Interviewer: The target is a probable nicotinate-nucleotide adenylyltransferase from Pseudomonadota: MTFLRPPGPIAKGLRIGLLGGSFNPAHAGHRYVAETAIKRMKLDYVWFLVSPQNPLKPTKGMAPLQARLASARAIAKGDRRLIISDLEQTIESRYTNDTVRVLKSRFPDVDFFWLMGSDNLEQFHRWQHWQDILDHLPAIVVQRPGYVLAALKAKAIQAMGYRFTVLDGRRNELSATAIRARSSEAKAGVVD

The starting design is a 63-residue minibinder: MKKIKVEKYEEGIYAVVEKEGNDYKVLGAFKTLKQIEKSETKPMKENRKEALKEARKQGVKYN

This is the structural model for those sequences.
Amino acid sequence: MTFLRPPGPIAKGLRIGLLGGSFNPAHAGHRYVAETAIKRMKLDYVWFLVSPQNPLKPTKGMAPLQARLASARAIAKGDRRLIISDLEQTIESRYTNDTVRVLKSRFPDVDFFWLMGSDNLEQFHRWQHWQDILDHLPAIVVQRPGYVLAALKAKAIQAMGYRFTVLDGRRNELSATAIRARSSEAKAGVVD
Amino acid sequence: MKKIKVEKYEEGIYAVVEKEGNDYKVLGAFKTLKQIEKSETKPMKENRKEALKEARKQGVKYN
């Protein structure tokens, strides 16, 4: 492919959040983070960048990419501002920072923001080339309600805090593990 | 509405933040007033006077 086709609308001055992760599976917490960032930071769109590989390996319990994309589409259904993308696989980038560099080079008039929830923030310093991501774009963290100052303990914020805006979020985020456990209970006939 | 604050988040370690309600932008983390004085990031240079004022209120030591 000789040029990048964006997963959604592109125009000068758009404000687009990039929510990277495995989405294994996507859950209500991902959507909440995206919606909160849109409202509080006046973003026009959030792109869910579904990773072809989990940046925090190991990948035990990792669903195939297509299943993770489908779960993200299901969570995003009904809100056209939430764009699901396999862009990293399409451009064959090895690391998220390469994807960020391509986006900034191709769409220099778009304002991109790196978007994270609490769980992503705690592990972000383990992502390959994580600092390069923040060299290219500012970050937004949606933190659990009442835990906003706890973000200061994250290694990524201790190292590059000046790139971060931390938002007070809600306490209803769900982990992929908890969602799978609830599905197993439903199959076993556990009453809801 | 936006205010510069100094938040103690560990013993002897303080964050300089720009707060609006409960939301904040981190400007830096420091142990001492000397470190705040010497920070050369743009947000810290723009907010150094107020950051030092708030840090003194918190009892942050010079060295």
């Amino acid at each position: 492919m000789t040029f990048l086709r964006p997963p959604g609308p592109i125009a000068k001055g758009l404000r687009i959040g990039l929510l990277g992760g495995s989405f294994n599976p996507a859950h209500a917490g991902h959507r909440y983070v995206a919606e909160t960032a849109i409202k509080r930071m006046k973003l026009d769109y959030v792109w869910f960048l579904v990773s072809p590989q989990n940046p925090l390996k190991p990948t035990k319990g990792m669903a195939p990419l297509q299943a993770r994309l489908a779960s993200a589409r299901a969570i995003a259904k009904g809100d056209r501002r939430l764009i699901i993308s396999d862009l990293e696989q399409t451009i064959e980038s090895r690391y998220t920072n390469d994807t960020v560099r391509v986006l900034k080079s191709r769409f220099p008039d778009v304002d991109f923001f790196w978007l994270m929830g609490s769980d992503n923030l705690e592990q972000f310093h383990r992502w390959q080339h994580w600092q390069d991501i923040l060299d290219h774009l500012p970050a937004i963290v949606v933190q659990r309600p009442g835990y906003v100052l706890a973000a200061l303990k994250a290694k990524a914020i201790q190292a590059m805090g000046y790139r971060f805006t931390v938002l007070d979020g809600r306490r209803n985020e769900l982990s992929a593990t908890a969602i799978r456990a609830r599905s197993s209970e439903a199959k076993a006939g556990v009453v809801d | 509405m936006k205010k510069i604050k100094v938040e103690k988040y560990e013993e002897g370690i303080y964050a300089v933040v720009e707060k609006e309600g409960n939301d904040y932008k981190v400007l830096g983390a420091f142990k001492t007033l000397k470190q705040i004085e010497k920070s050369e990031t743009k947000p810290m240079k723009e907010n150094r006077k107020e950051a030092l004022k708030e840090a003194r209120k918190q009892g942050v030591k010079y060295n």

How does it sit?

Designer: Every pose and outcome here is a computed prediction, with no laboratory measurement behind it. The binder's third strand runs along a target strand, with backbone hydrogen bonds from binder Tyr24 and Val26 to target Val166 and Phe164. Nearby, binder Asn22 and Asp23 meet target Asp168 and Arg40, while binder Glu7, Tyr9 and Ala15 cover a helical patch formed by target Leu149 and Leu152. This design is our template until a variant improves on it.

Interviewer: What does the mutation Lys25Trp do?

Designer: Lys25, on the third strand, only grazes target Tyr162, Phe164 and Thr165. The variant comes out behind in the prediction. It has no reliable pose, perhaps because the bulky indole is hard to fit beside the paired strands.

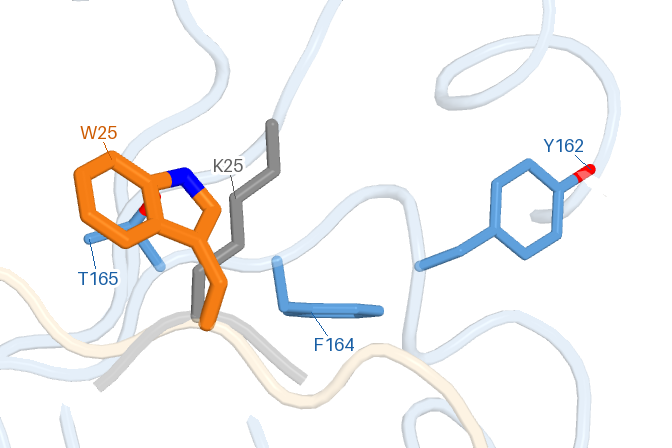
Lys25Trp laid onto the template's pose, with the old side chain gray, the new one orange, and target Tyr162, Phe164 and Thr165 blue. The close-ups each come from a single predicted structure, whose polar contacts are dashed; the text counts only contacts that most of the models share.

Interviewer: And Lys25Gly, at the same lightly engaged position?

Designer: The prediction puts it level with the template, so lysine stays. Glycine brushes target Phe164 and Thr165, and binder Tyr9 picks up target Lys153. The lysine side chain seems to contribute little.

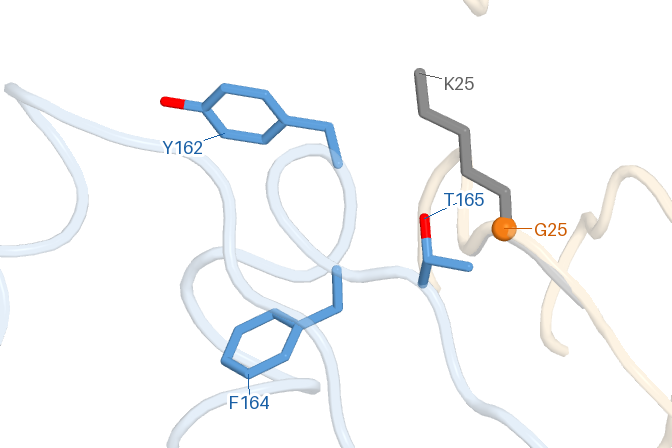
Lys25Gly beside target Tyr162, Phe164 and Thr165.

Interviewer: What about Asn22Tyr?

Designer: Asn22 sits in a loop, resting against target Asp168 and hydrogen-bonding to it. Tyrosine comes out behind, and the binder's placement becomes uncertain. A small amide probably suits that carboxylate better than a large ring does.

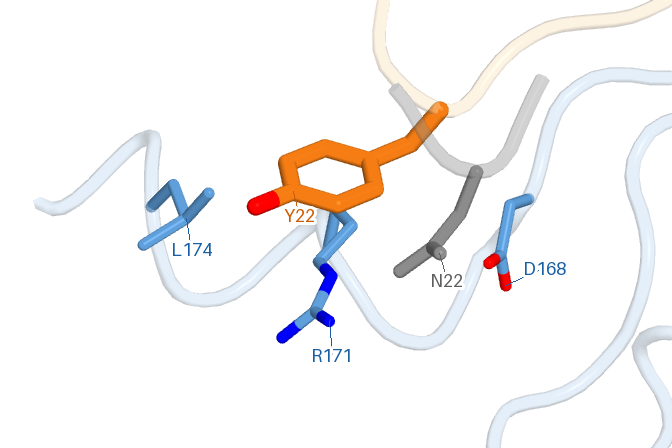
Asn22Tyr with target Asp168, Arg171 and Leu174.

Interviewer: How does Asp23Gln fare?

Designer: Asp23, on the third strand, forms a salt bridge with target Arg40, touches Leu167 and hydrogen-bonds to the backbone of Asp168. In the prediction, glutamine comes out behind. No dependable pose emerges, plausibly because a neutral amide cannot replace the charge pairing with arginine.

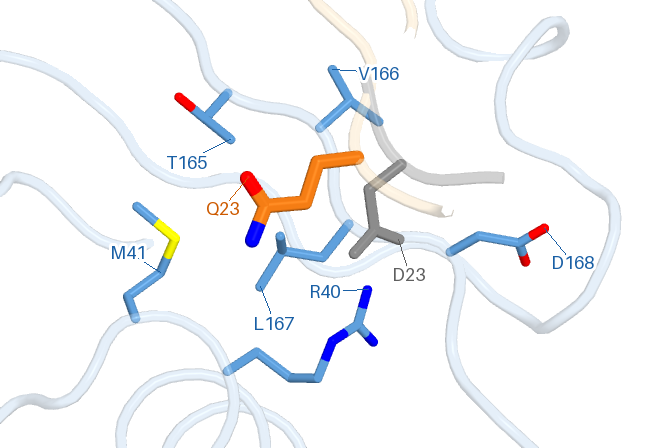
Asp23Gln near target Arg40, Leu167 and Asp168.

Interviewer: What happens with Tyr24Ile?

Designer: Besides pairing with the target strand, Tyr24 lies against target Val148, Leu152 and Val166 and hydrogen-bonds to the backbone of Val148. Isoleucine comes out ahead in the prediction and enters the template. It gives up the bond to Val148 but keeps the packing and strand pairing. Side chains branched at the beta carbon favor strands, which may explain the gain.

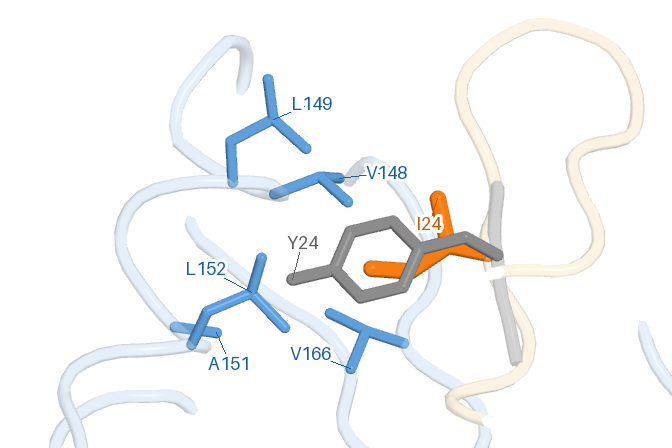
Tyr24Ile among target Val148, Leu152 and Val166.

Interviewer: And Glu7Gly?

Designer: Glu7, on the first strand, leans on target Leu149. This variant comes out far behind and cannot be placed with confidence. Glycine removes the side chain that covered the leucine, and its flexibility may also loosen the binder's sheet.

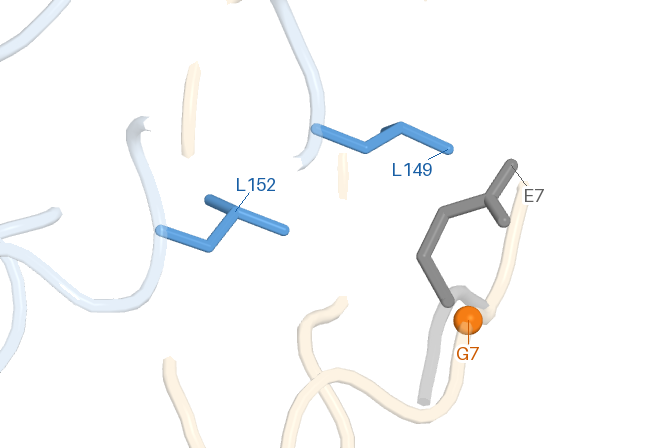
Glu7Gly laid onto the template's pose, with target Leu149 and Leu152.

Interviewer: What does Tyr9Thr do on that strand?

Designer: In the current template, Tyr9 touches target Leu152, Lys153 and Gln158. Threonine comes out ahead in the prediction and is carried forward. It keeps only the Leu152 contact, but binder Glu7 and Val17 now reach that leucine too, and binder Val26 settles against target Phe164. A smaller, strand-favoring residue may let the whole sheet sit closer.

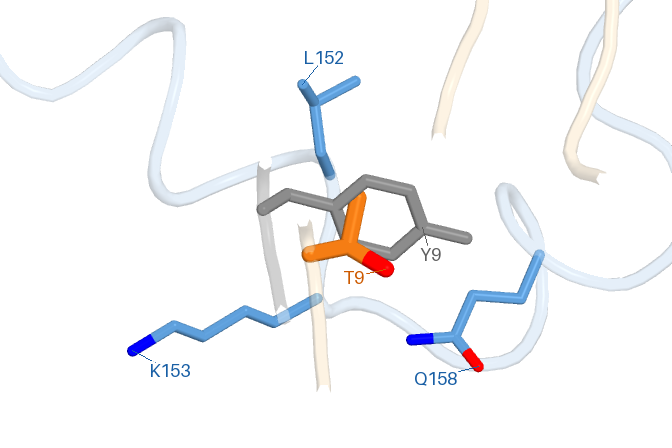
Tyr9Thr facing target Leu152, Lys153 and Gln158.

Interviewer: How about Val26Glu?

Designer: Val26 nestles against target Ile157, Gly161 and Phe164, and pairs with the backbone of Phe164. Glutamate comes out far behind in the prediction, with no trustworthy pose. The likely cost is pushing a charge into a nonpolar patch.

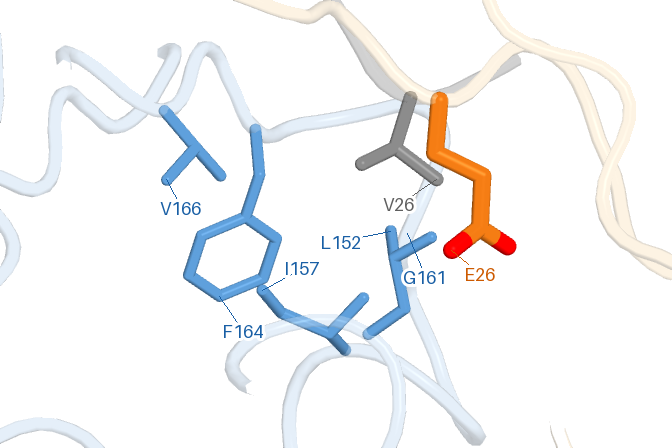
Val26Glu with target Ile157, Gly161 and Phe164.

Interviewer: And Val17Ile?

Designer: Val17, on the second strand, contacts target Leu152. The result is about even, and the template keeps valine. Isoleucine touches the same leucine, so the extra carbon apparently adds little.

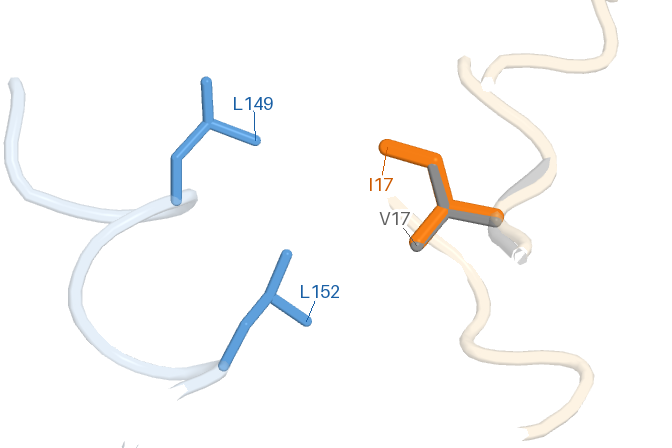
Val17Ile near target Leu149 and Leu152.

Interviewer: What does Ile24Met give?

Designer: Ile24 sits against target Val148, Leu152 and Val166. Methionine comes out behind in the prediction. It retains those contacts and the backbone pairing, though binder Val26 loses its packing against target Phe164. A flexible, unbranched side chain may hold the strand less steadily.

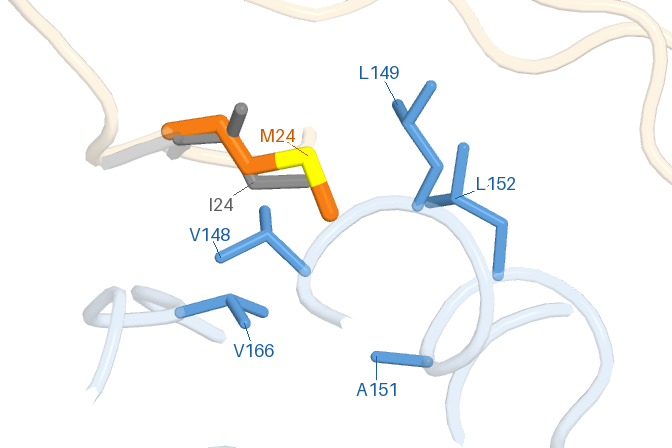
Ile24Met among target Val148, Leu152 and Val166.

Interviewer: What about Thr41Ile?

Designer: Thr41 reaches target Tyr162 from a loop. The prediction is essentially unchanged, so threonine remains. Isoleucine meets the same ring, and binder Glu10 gains a contact with target Lys153, without evident benefit.

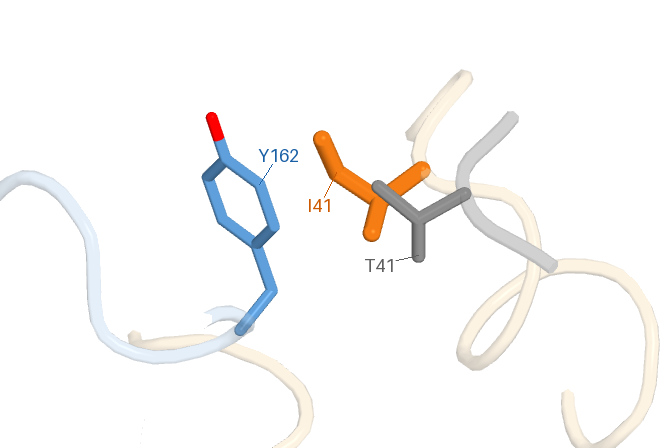
Thr41Ile beside target Tyr162.

Interviewer: And Ile24Val, shortening the side chain that meets target Val148, Leu152 and Val166?

Designer: It comes out level, and isoleucine stays. Valine no longer reaches Leu152 but preserves the other contacts and the strand pairing. Taken with tyrosine and methionine, this suggests that beta branching matters more here than reach.

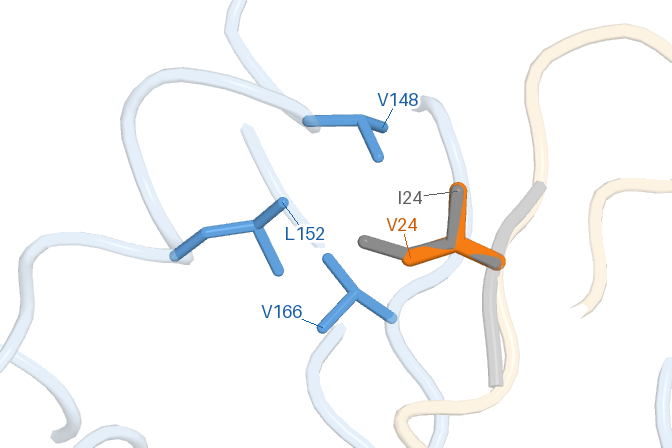
Ile24Val with target Val148, Leu152 and Val166.

Interviewer: How does Asp23Ser compare?

Designer: Asp23 still engages target Arg40, Leu167 and the backbone of Asp168. Serine comes out far behind in the prediction, keeping only the Leu167 contact. Binder Asn22 trades its packing against target Asp168 for backbone-mediated hydrogen bonds with Asp168 and Arg40. Binder Ile13 gains target Gln158, while binder Val26 stops packing against target Phe164. Like glutamine, serine is neutral, which points to the lost salt bridge as the likely cause.

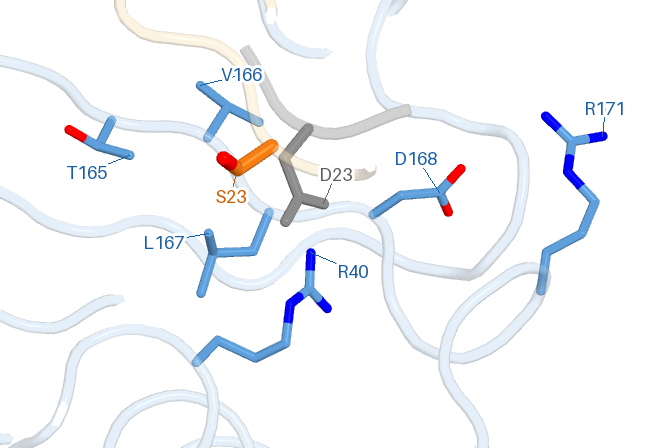
Asp23Ser near target Arg40, Leu167 and Asp168.

Interviewer: What happens with Thr9Leu?

Designer: Thr9 rests on target Leu152. The leucine variant comes out behind. It reaches target Gln158 as well, but binder Glu10 loses a hydrogen bond to that residue, and binder Ala15 and Val26 lose their packing against target Leu152 and Phe164. As with tyrosine, a larger side chain may prop the sheet away.

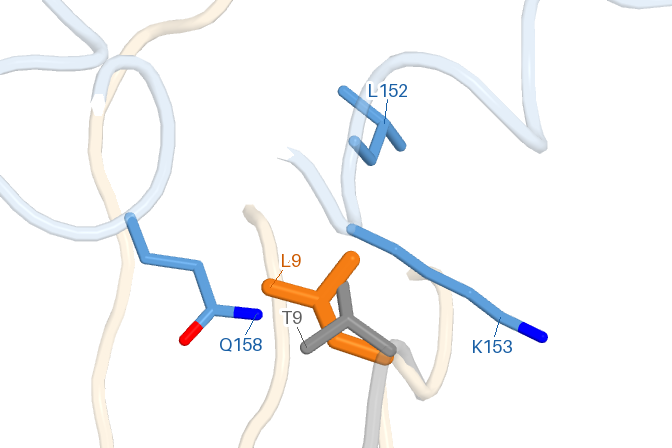
Thr9Leu facing target Leu152, Lys153 and Gln158.

Interviewer: And Ala29Val?

Designer: Ala29, on the third strand, lies against target Gln158. Valine comes out far ahead in the prediction and joins the template. It only skims target Ile157, Gln158 and Gly161. Binder Thr9 replaces Glu10 in hydrogen-bonding to Gln158, and binder Val26 loses its packing against target Phe164. These contacts don't explain so large a gain, though valine's preference for strands may contribute.

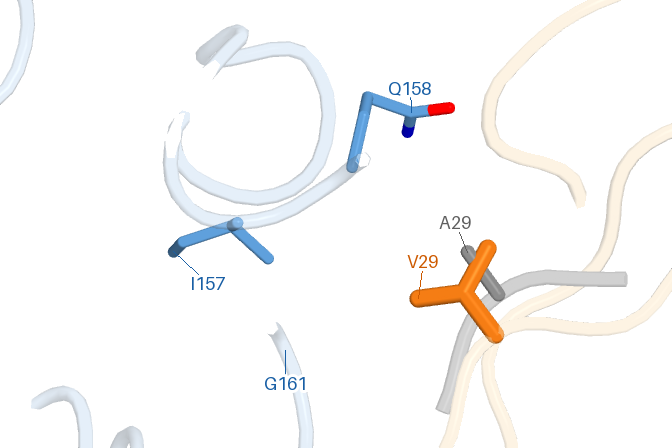
Ala29Val beside target Ile157, Gln158 and Gly161.

Interviewer: Which design is best overall?

Designer: The one carrying Tyr9Thr, Tyr24Ile and Ala29Val: MKKIKVEKTEEGIYAVVEKEGNDIKVLGVFKTLKQIEKSETKPMKENRKEALKEARKQGVKYN

It comes out far ahead of the starting design, with a confidently predicted interface.

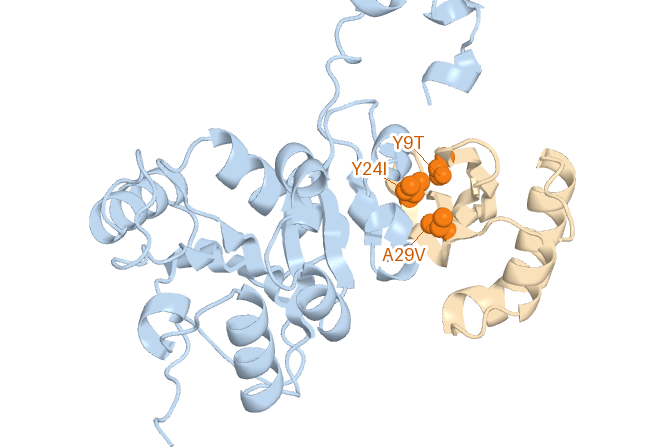
The final complex, with the target pale blue, the binder pale orange, and the side chains from Tyr9Thr, Tyr24Ile and Ala29Val as orange spheres.

Interviewer: So what does this target want from a binder?

Designer: The predictions favor a strand that pairs with target Val166 and Phe164 through binder positions 24 and 26, and that carries compact, beta-branched, nonpolar side chains: isoleucine or valine at 24, and valine at 26 and 29. At its polar end, they favor aspartate at 23 for target Arg40 and asparagine at 22 for target Asp168. Over target Leu149 and Leu152, the preferred cover is binder Glu7, Ala15 and a small threonine at 9.

Binder positions 17 and 41 tolerate isoleucine, and 25 tolerates glycine, all without gain. The changes to avoid are large aromatics at 22 or 25, loss of the charge at 23, long side chains at 9 or 24, glycine at 7 and a negative charge at 26.